# Minibinder variants against a PadR-domain protein

The target, transcription regulator PadR N-terminal domain-containing protein: MRHTLCVVHPMPTDTDIFESLRQELRRGTLILAVLAQLREERYGYSLRQALSGVGVEIDEGALYPMLRRLEAQGLLASEWREEDKRKKRFYQLSSEGRAVLARLADEWRAINAALEPLLEPAPSDGHQKG

The starting design, a 92-residue minibinder: GPLADYLNFVNRIAKKTKAEVNGMDKLSDAEKIDVRDDLFDMFSIINHLRKLMAKLKNGEGSAKETAAEIEEFARWLRKGHKELKRMLKKAQ

The predicted pose of the binder on its target:
């Protein structure tokens, strides 16, 4: 491999740092998105498609452990169901899951409201909102 | 063993199909969605079967209930595999 040029002065890559922080950020929003989509009953593929439709990509290797953990915590219910001659595992929020989602949505809205002014450049100055 | 070999075989077919399905121009968009849905279910069942087989090997839980669940999900995988073959033949 032609990596000899990289050995002269090793530097941390921005990609590794950014990806680590991006995953931390996305983990919180991913769980919220998953719970929100499971207000309605969905099976794994339909959930992935719904998440992809709002820009949330997750593969099945990450999705199923998350669904099993949420179910073990009492936030989801699931069942295997035959549909269209196929066996699918359907998930939806339990009543506890719906209550938790509502609280998480309120918390997210509060966090977003607190952060948005910090992320925007200030409206300068002065000709408004003083 | 024979089930593990079957899982590996079907997994290879499913992976190949996943890589190729978007280019199967003889399938409608709705049919491509159906194939992707079938593949996802098959991967999920394969992963579930592998975990059940490990559970049985390790002596965890009820062996009778685990073996019964393995038989049920193996039947579903075989059904999915047959339907996939039918769709691939149509895509030819």
């Amino acid at each position: 491999m032609r990596h000899t040029l990289c050995v002269v002065h090793p530097m941390p890559t921005d990609t590794d740092i950014f990806e680590s922080l991006r995953q931390e950020l996305r983990r919180g929003t991913l769980i919220l998105a998953v719970l929100a989509q499971l207000r309605e009953e969905r099976y794994g593929y339909s959930l992935r498609q719904a998440l992809s439709g709002v820009g949330v990509e997750i593969d099945e290797g990450a999705l199923y452990p998350m669904l099993r953990r949420l179910e073990a915590q009492g936030l989801l219910a699931s069942e295997w169901r035959e549909e269209d001659k196929r066996k699918k595992r359907f998930y939806q929020l339990s009543s506890e899951g719906r209550a938790v989602l509502a609280r998480l949505a309120d918390e997210w809205r509060a966090i977003n409201a607190a952060l948005e002014p910090l992320l925007e450049p200030a409206p300068s100055d002065g000709h408004q909102k003083g | 063993g024979p089930l593990a070999d079957y899982l590996n075989f079907v997994n290879r077919i499913a992976k190949k199909t996943k890589a190729e399905v978007n280019g199967m121009d003889k399938l409608s968009d709705a049919e491509k969605i159906d194939v992707r849905d079938d593949l996802f279910d098959m991967f999920s069942i394969i992963n579930h079967l592998r975990k059940l087989m490990a559970k049985l090997k390790n002596g965890e839980g009820s062996a009778k209930e685990t073996a019964a669940e393995i038989e049920e999900f193996a039947r579903w995988l075989r059904k999915g595999h047959k339907e996939l073959k039918r769709m691939l033949k149509k895509a030819q």

The target site combines aromatic residues (Tyr43, Tyr45, Tyr64, Trp80) with positive charge, from Arg48 and Arg68 on helices and a strand running from Arg86 to Arg89. The binder faces it mainly with helices 2 and 3. All structures and binding outcomes here are predicted, not measured.

Each round edits the binder and compares it with the baseline, the best design so far.

## Round 1: position 40

The edit is methionine in place of Phe40, a helix 2 residue resting against the target's Gly44, Tyr45, Arg48 and Glu60. The variant ranks worse. No reliable binding pose emerges, so perhaps a flexible chain anchors this interface less well than a ring.

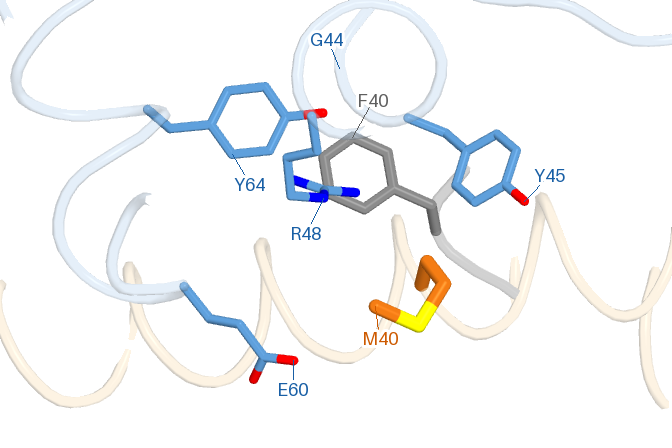
Methionine (orange) in place of Phe40 (gray), with target Gly44, Tyr45, Arg48, Glu60 and Tyr64 in blue. Dashes in these pictures mark polar contacts in a single prediction; only those that persist from model to model count as bonds in the text.

## Round 2: positions 37 and 76

Leucine goes in place of Asp37 (helix 2), and tyrosine in place of Trp76 (helix 3). Asp37 hydrogen-bonds to target Tyr43 and forms salt bridges with Arg86 and Lys88, while Trp76 touches target Lys87. The ranking is about level, and the baseline stays. In a shifted pose, Leu37 lies against target Tyr43, Tyr45 and Arg86, and Tyr76 hydrogen-bonds to target Glu82. The new contacts may offset the lost salt bridges.

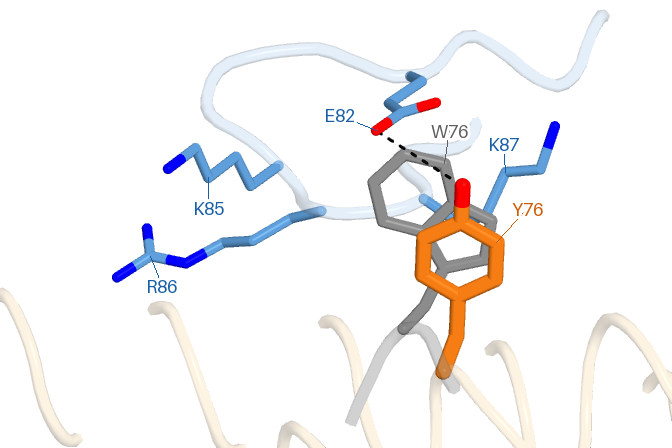
Tyrosine in place of Trp76, with target Glu82, Lys85, Arg86 and Lys87.

## Round 3: positions 37 and 40

This round puts serine in place of the salt-bridging Asp37 and asparagine in place of Phe40, both of which touch target Tyr45. The pair comes out behind in the prediction, with no dependable pose. Lost charge, lost nonpolar surface or both could be responsible.

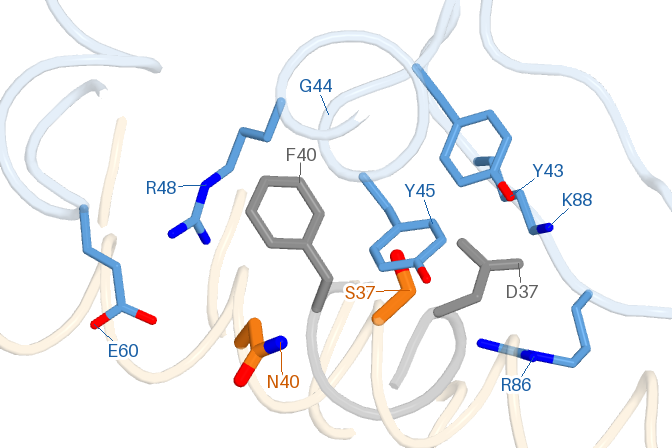
Serine and asparagine in place of Asp37 and Phe40, near target Tyr43, Tyr45, Glu60 and Lys88.

## Round 4: positions 37 and 38

Tryptophan goes in place of Asp37 and glutamate in place of Asp38; both aspartates pair with target Arg86. The result ranks worse. Its placement is uncertain, and although a bulky, neutral indole may suit this basic patch poorly, neither edit is tested alone.

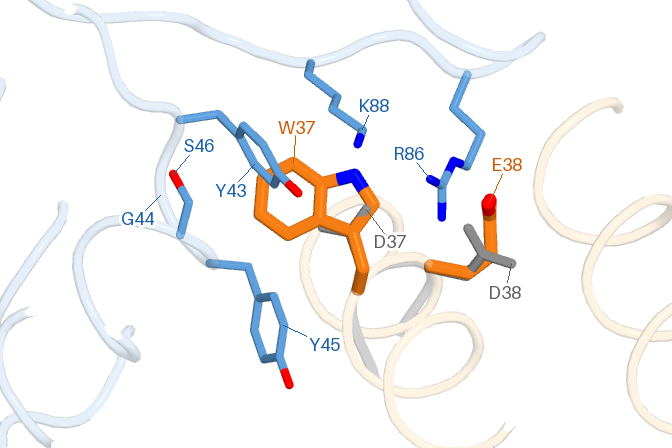
Tryptophan and glutamate in place of Asp37 and Asp38, overlaid on the baseline pose by target Tyr43, Tyr45, Arg86 and Lys88.

## Round 5: positions 40 and 67

Methionine in place of Phe40, beside target Gly44, now comes with lysine in place of Ala67, a helix 3 residue with no stable target contact. Binding is predicted to be weaker. As in round 1, the pose is unresolved, suggesting that the lysine cannot make up for the missing ring.

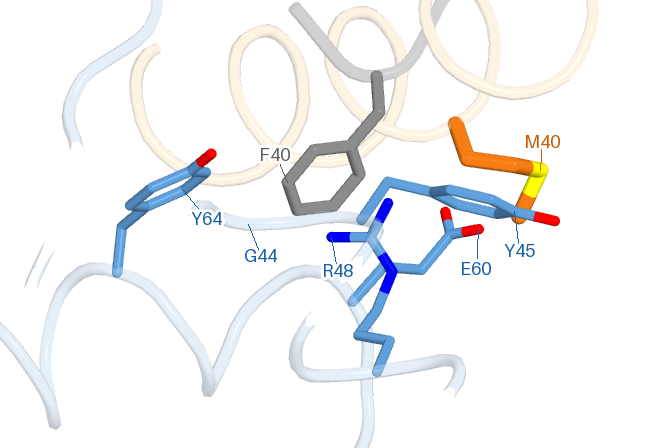
Methionine in place of Phe40, with target Gly44, Tyr45, Arg48 and Glu60.

## Round 6: positions 40 and 51

Methionine in place of Phe40 is paired with glutamate in place of Lys51, which sits further along helix 2 without a consistent target partner. This variant ranks better, and both edits enter the baseline.

Glu51 forms a salt bridge with target Arg68. Met40 contacts target Gly44, Arg48, Glu60 and Tyr64, and its backbone hydrogen-bonds to that tyrosine. Binder Lys18 also pairs with target Asp59 and Glu60, though binder Asp37 lets go of target Tyr43. Only Glu51 separates this variant from round 1, so the gain likely comes from offering the arginine an opposite charge.

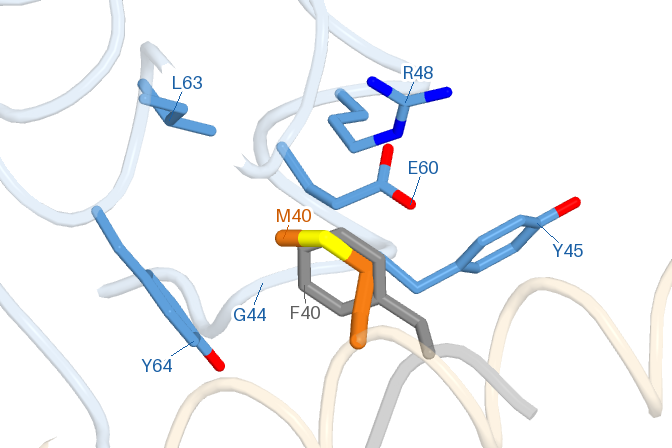
Methionine in place of Phe40, with target Gly44, Arg48, Glu60 and Tyr64.

## Round 7: position 33

Glutamate goes in place of Ile33, a helix 2 residue leaning on target Tyr45. The edit comes out ahead in the prediction and is carried forward. Glu33 hydrogen-bonds to that tyrosine, and binder Asp37 regains its bond to target Tyr43. A carboxylate probably suits the tyrosine's hydroxyl better than a hydrocarbon does.

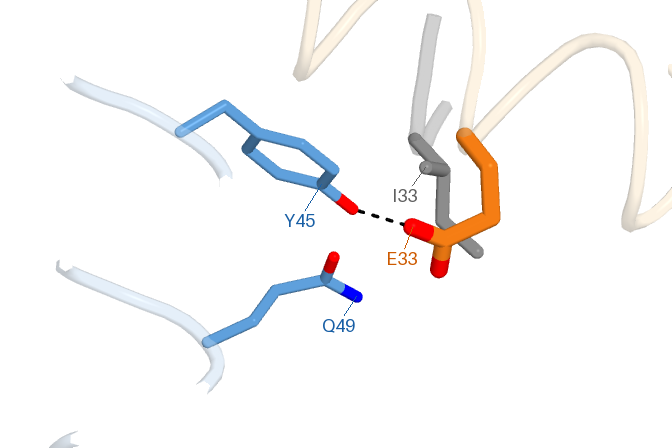
Glutamate in place of Ile33, with target Tyr45 and Gln49.

## Round 8: positions 40 and 48

Leucine goes in place of both Met40, which reaches from target Gly44 to Tyr64, and His48, which touches target Trp80 from helix 2. The variant ranks worse. The binder shifts: Leu40 meets target Leu63 instead of Tyr64, and Leu48 moves to target Pro65 and Arg68. Either lost aromatic contact could matter.

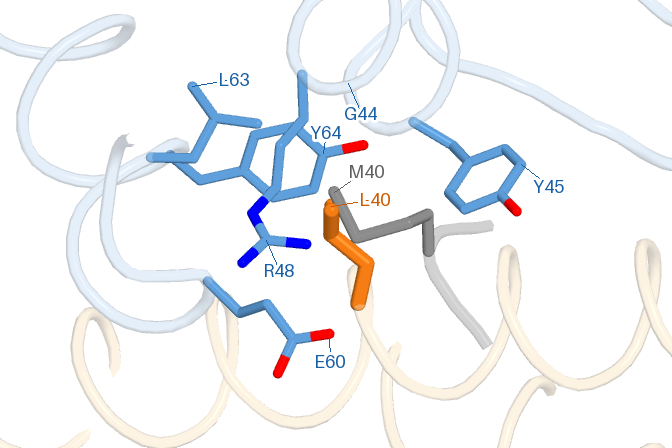
Leucine in place of Met40, with target Tyr45, Glu60, Leu63 and Tyr64.

## Round 9: position 43

The edit is leucine in place of Phe43, whose ring lies against target Glu60 and Tyr64. Predicted binding is far weaker, and no trustworthy pose remains. Leucine presumably cannot reproduce the ring's broad, flat contact.

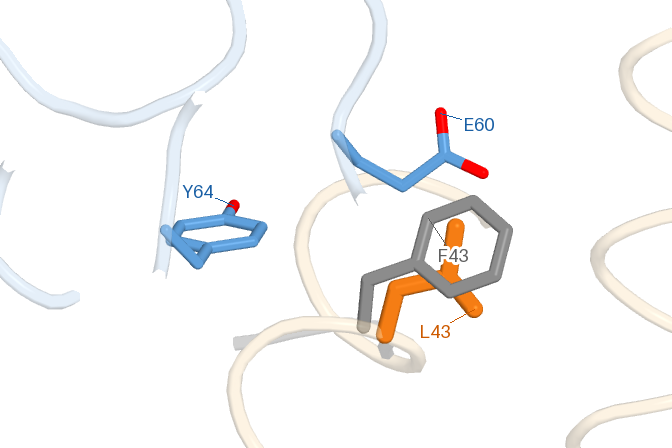
Leucine in place of Phe43, overlaid on the baseline pose by target Glu60 and Tyr64.

## Round 10: position 41

Tyrosine goes in place of Asp41, a salt-bridge partner of target Lys88. It falls far behind in the prediction. Tyr41 reaches target Arg86 and hydrogen-bonds to the Lys87 backbone, but target Lys88 loses its bridges to binder positions 37 and 41, which likely outweighs the gain.

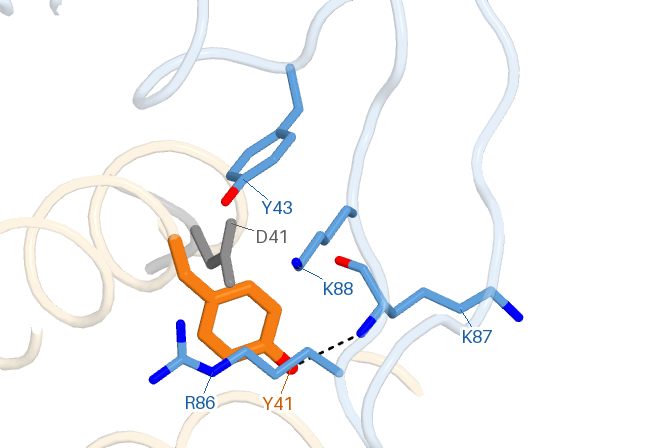
Tyrosine in place of Asp41, with target Arg86, Lys87 and Lys88.

## Round 11: positions 37 and 73

Methionine goes in place of Asp37, which bonds to target Tyr43 and Lys88, and valine in place of Phe73, which meets target Trp80 and Lys87 from helix 3. Together they rank far worse. Met37 keeps only target Tyr45, and the short Val73 makes no lasting contact. Both losses plausibly contribute.

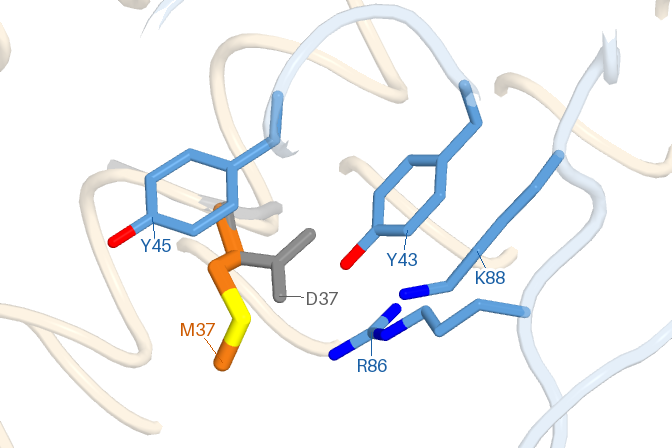
Methionine in place of Asp37, with target Tyr43, Tyr45 and Lys88.

## Round 12: position 33

This round tries glycine in place of Glu33, the hydrogen-bond partner of target Tyr45. The variant is predicted to bind far more weakly. That bond disappears, along with the links from binder Asp37 to target Tyr43 and from binder Asp41 to target Lys88. Glycine may also loosen the helix.

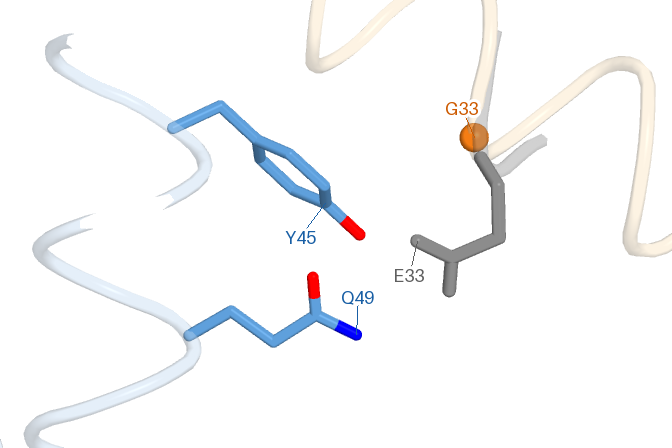
Glycine in place of Glu33, with target Tyr45 and Gln49.

## Round 13: position 48

Tryptophan goes in place of His48, next to target Trp80. It ranks far worse. Trp48 settles on target Pro65 and Arg68 instead, and the shifted binder loses hydrogen bonds made by its Asp37 and Met40. The double ring may be too large for histidine's spot.

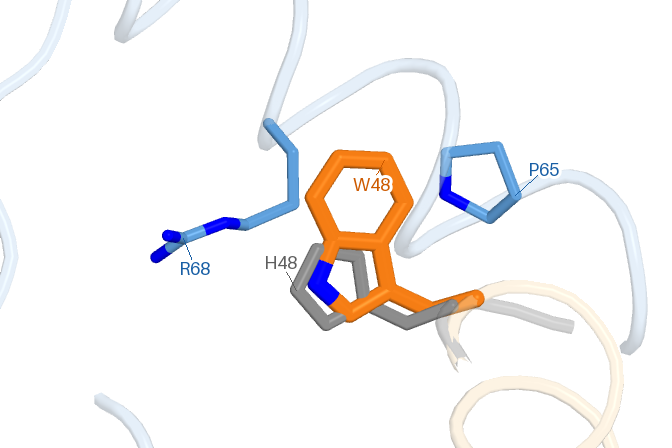
Tryptophan in place of His48, with the baseline binder overlaid on the new pose by target Pro65 and Arg68.

## Round 14: position 51

The edit is histidine in place of Glu51, which in this baseline bridges to target Arg68 and Arg89. The prediction puts it far behind, without a well-defined pose. As round 6 also suggests, negative charge seems to matter here.

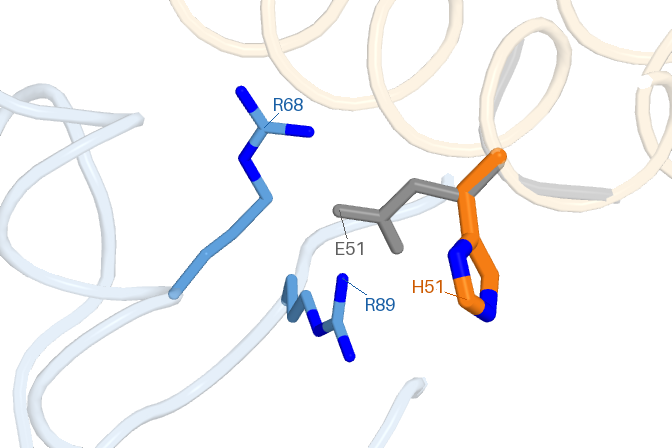
Histidine in place of Glu51, overlaid on the baseline pose by target Arg68 and Arg89.

## Round 15: positions 41 and 73

Serine goes in place of Asp41, the partner of target Lys88, and tyrosine in place of Phe73, against target Trp80 and Lys87. The pair ranks far worse. Tyr73 keeps both contacts, while Ser41 trades the salt bridge for a hydrogen bond to the target's Lys87 backbone. Lost charge is the likelier cause, given round 10, though the edits are not separated.

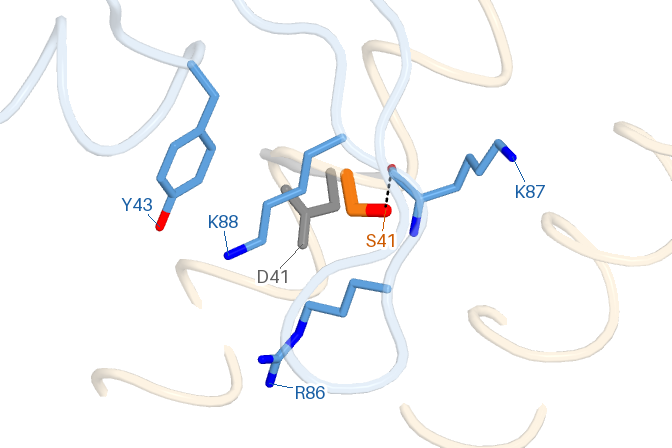
Serine in place of Asp41, with target Arg86, Lys87 and Lys88.

## Round 16: positions 45 and 48

Leucine goes in place of Ile45 and tyrosine in place of His48, both neighbors of target Trp80. Predicted binding is essentially unchanged, so the baseline stands. Both keep that contact, with Leu45 adding target Lys87 and Tyr48 adding target Arg89. A single ring at position 48 appears to fit.

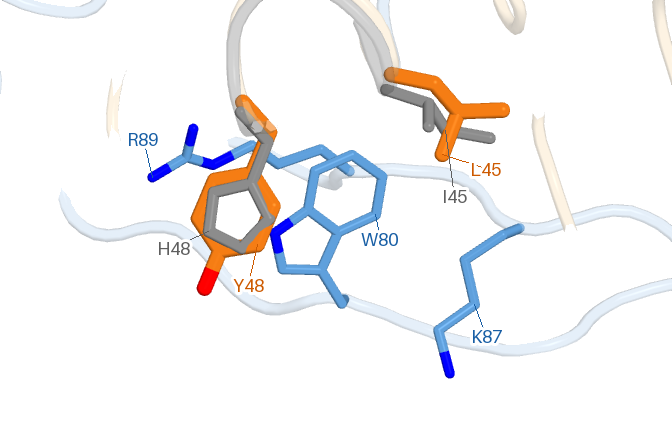
Leucine and tyrosine in place of Ile45 and His48, with target Trp80, Lys87 and Arg89.

## Round 17: positions 38 and 47

On helix 2, serine goes in place of Asp38, which touches target Arg86, and valine in place of Asn47, which touches target Tyr64. The variant ranks far better, and both edits are kept. Ser38 only grazes the arginine, which gains a salt bridge with binder Glu83, and Val47 rests against target Arg68. The new pairing or the nonpolar contact may help, but neither edit can be credited alone.

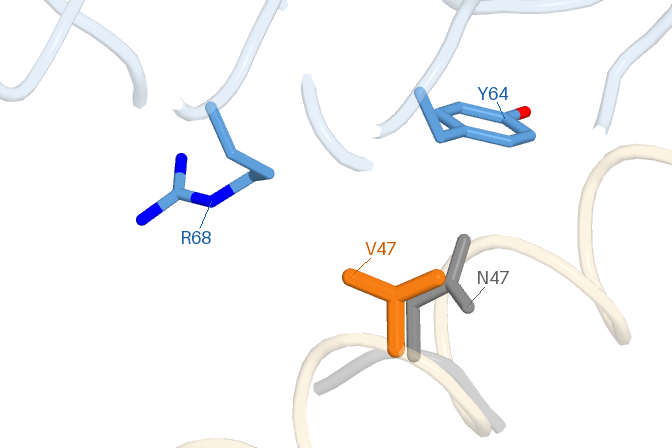
Valine in place of Asn47, with target Tyr64 and Arg68.

## The resulting design

The best design overall comes from round 17: GPLADYLNFVNRIAKKTKAEVNGMDKLSDAEKEDVRDSLMDMFSIIVHLRELMAKLKNGEGSAKETAAEIEEFARWLRKGHKELKRMLKKAQ

It carries Glu33, Ser38, Met40, Val47 and Glu51, ranks far better than the start, and has a confidently predicted interface.

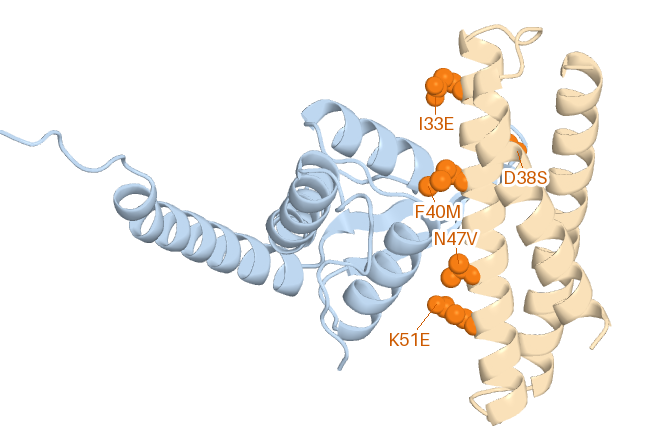
The final complex, with the target pale blue, the binder pale orange and side chains that differ from the start as orange spheres.

## What this target wants from a binder

The predictions favor acidic side chains along binder helix 2: Glu33 for target Tyr45, Asp37 for target Tyr43 and Lys88, Asp41 for the same lysine, and Glu51 for target Arg68. Position 38 need not be acidic, since serine there is favored together with valine at 47.

They also favor nonpolar and aromatic packing. Binder Met40 and Phe43 cover target Glu60 and Tyr64, although methionine ranks below phenylalanine without Glu51 and the two are never compared with it. Binder Ile45, His48 and Phe73 gather around target Trp80, and binder Trp76 lies along the basic strand.

The predictions argue against removing the charge at 41 or 51, and against glycine at 33, leucine at 43 or tryptophan at 48.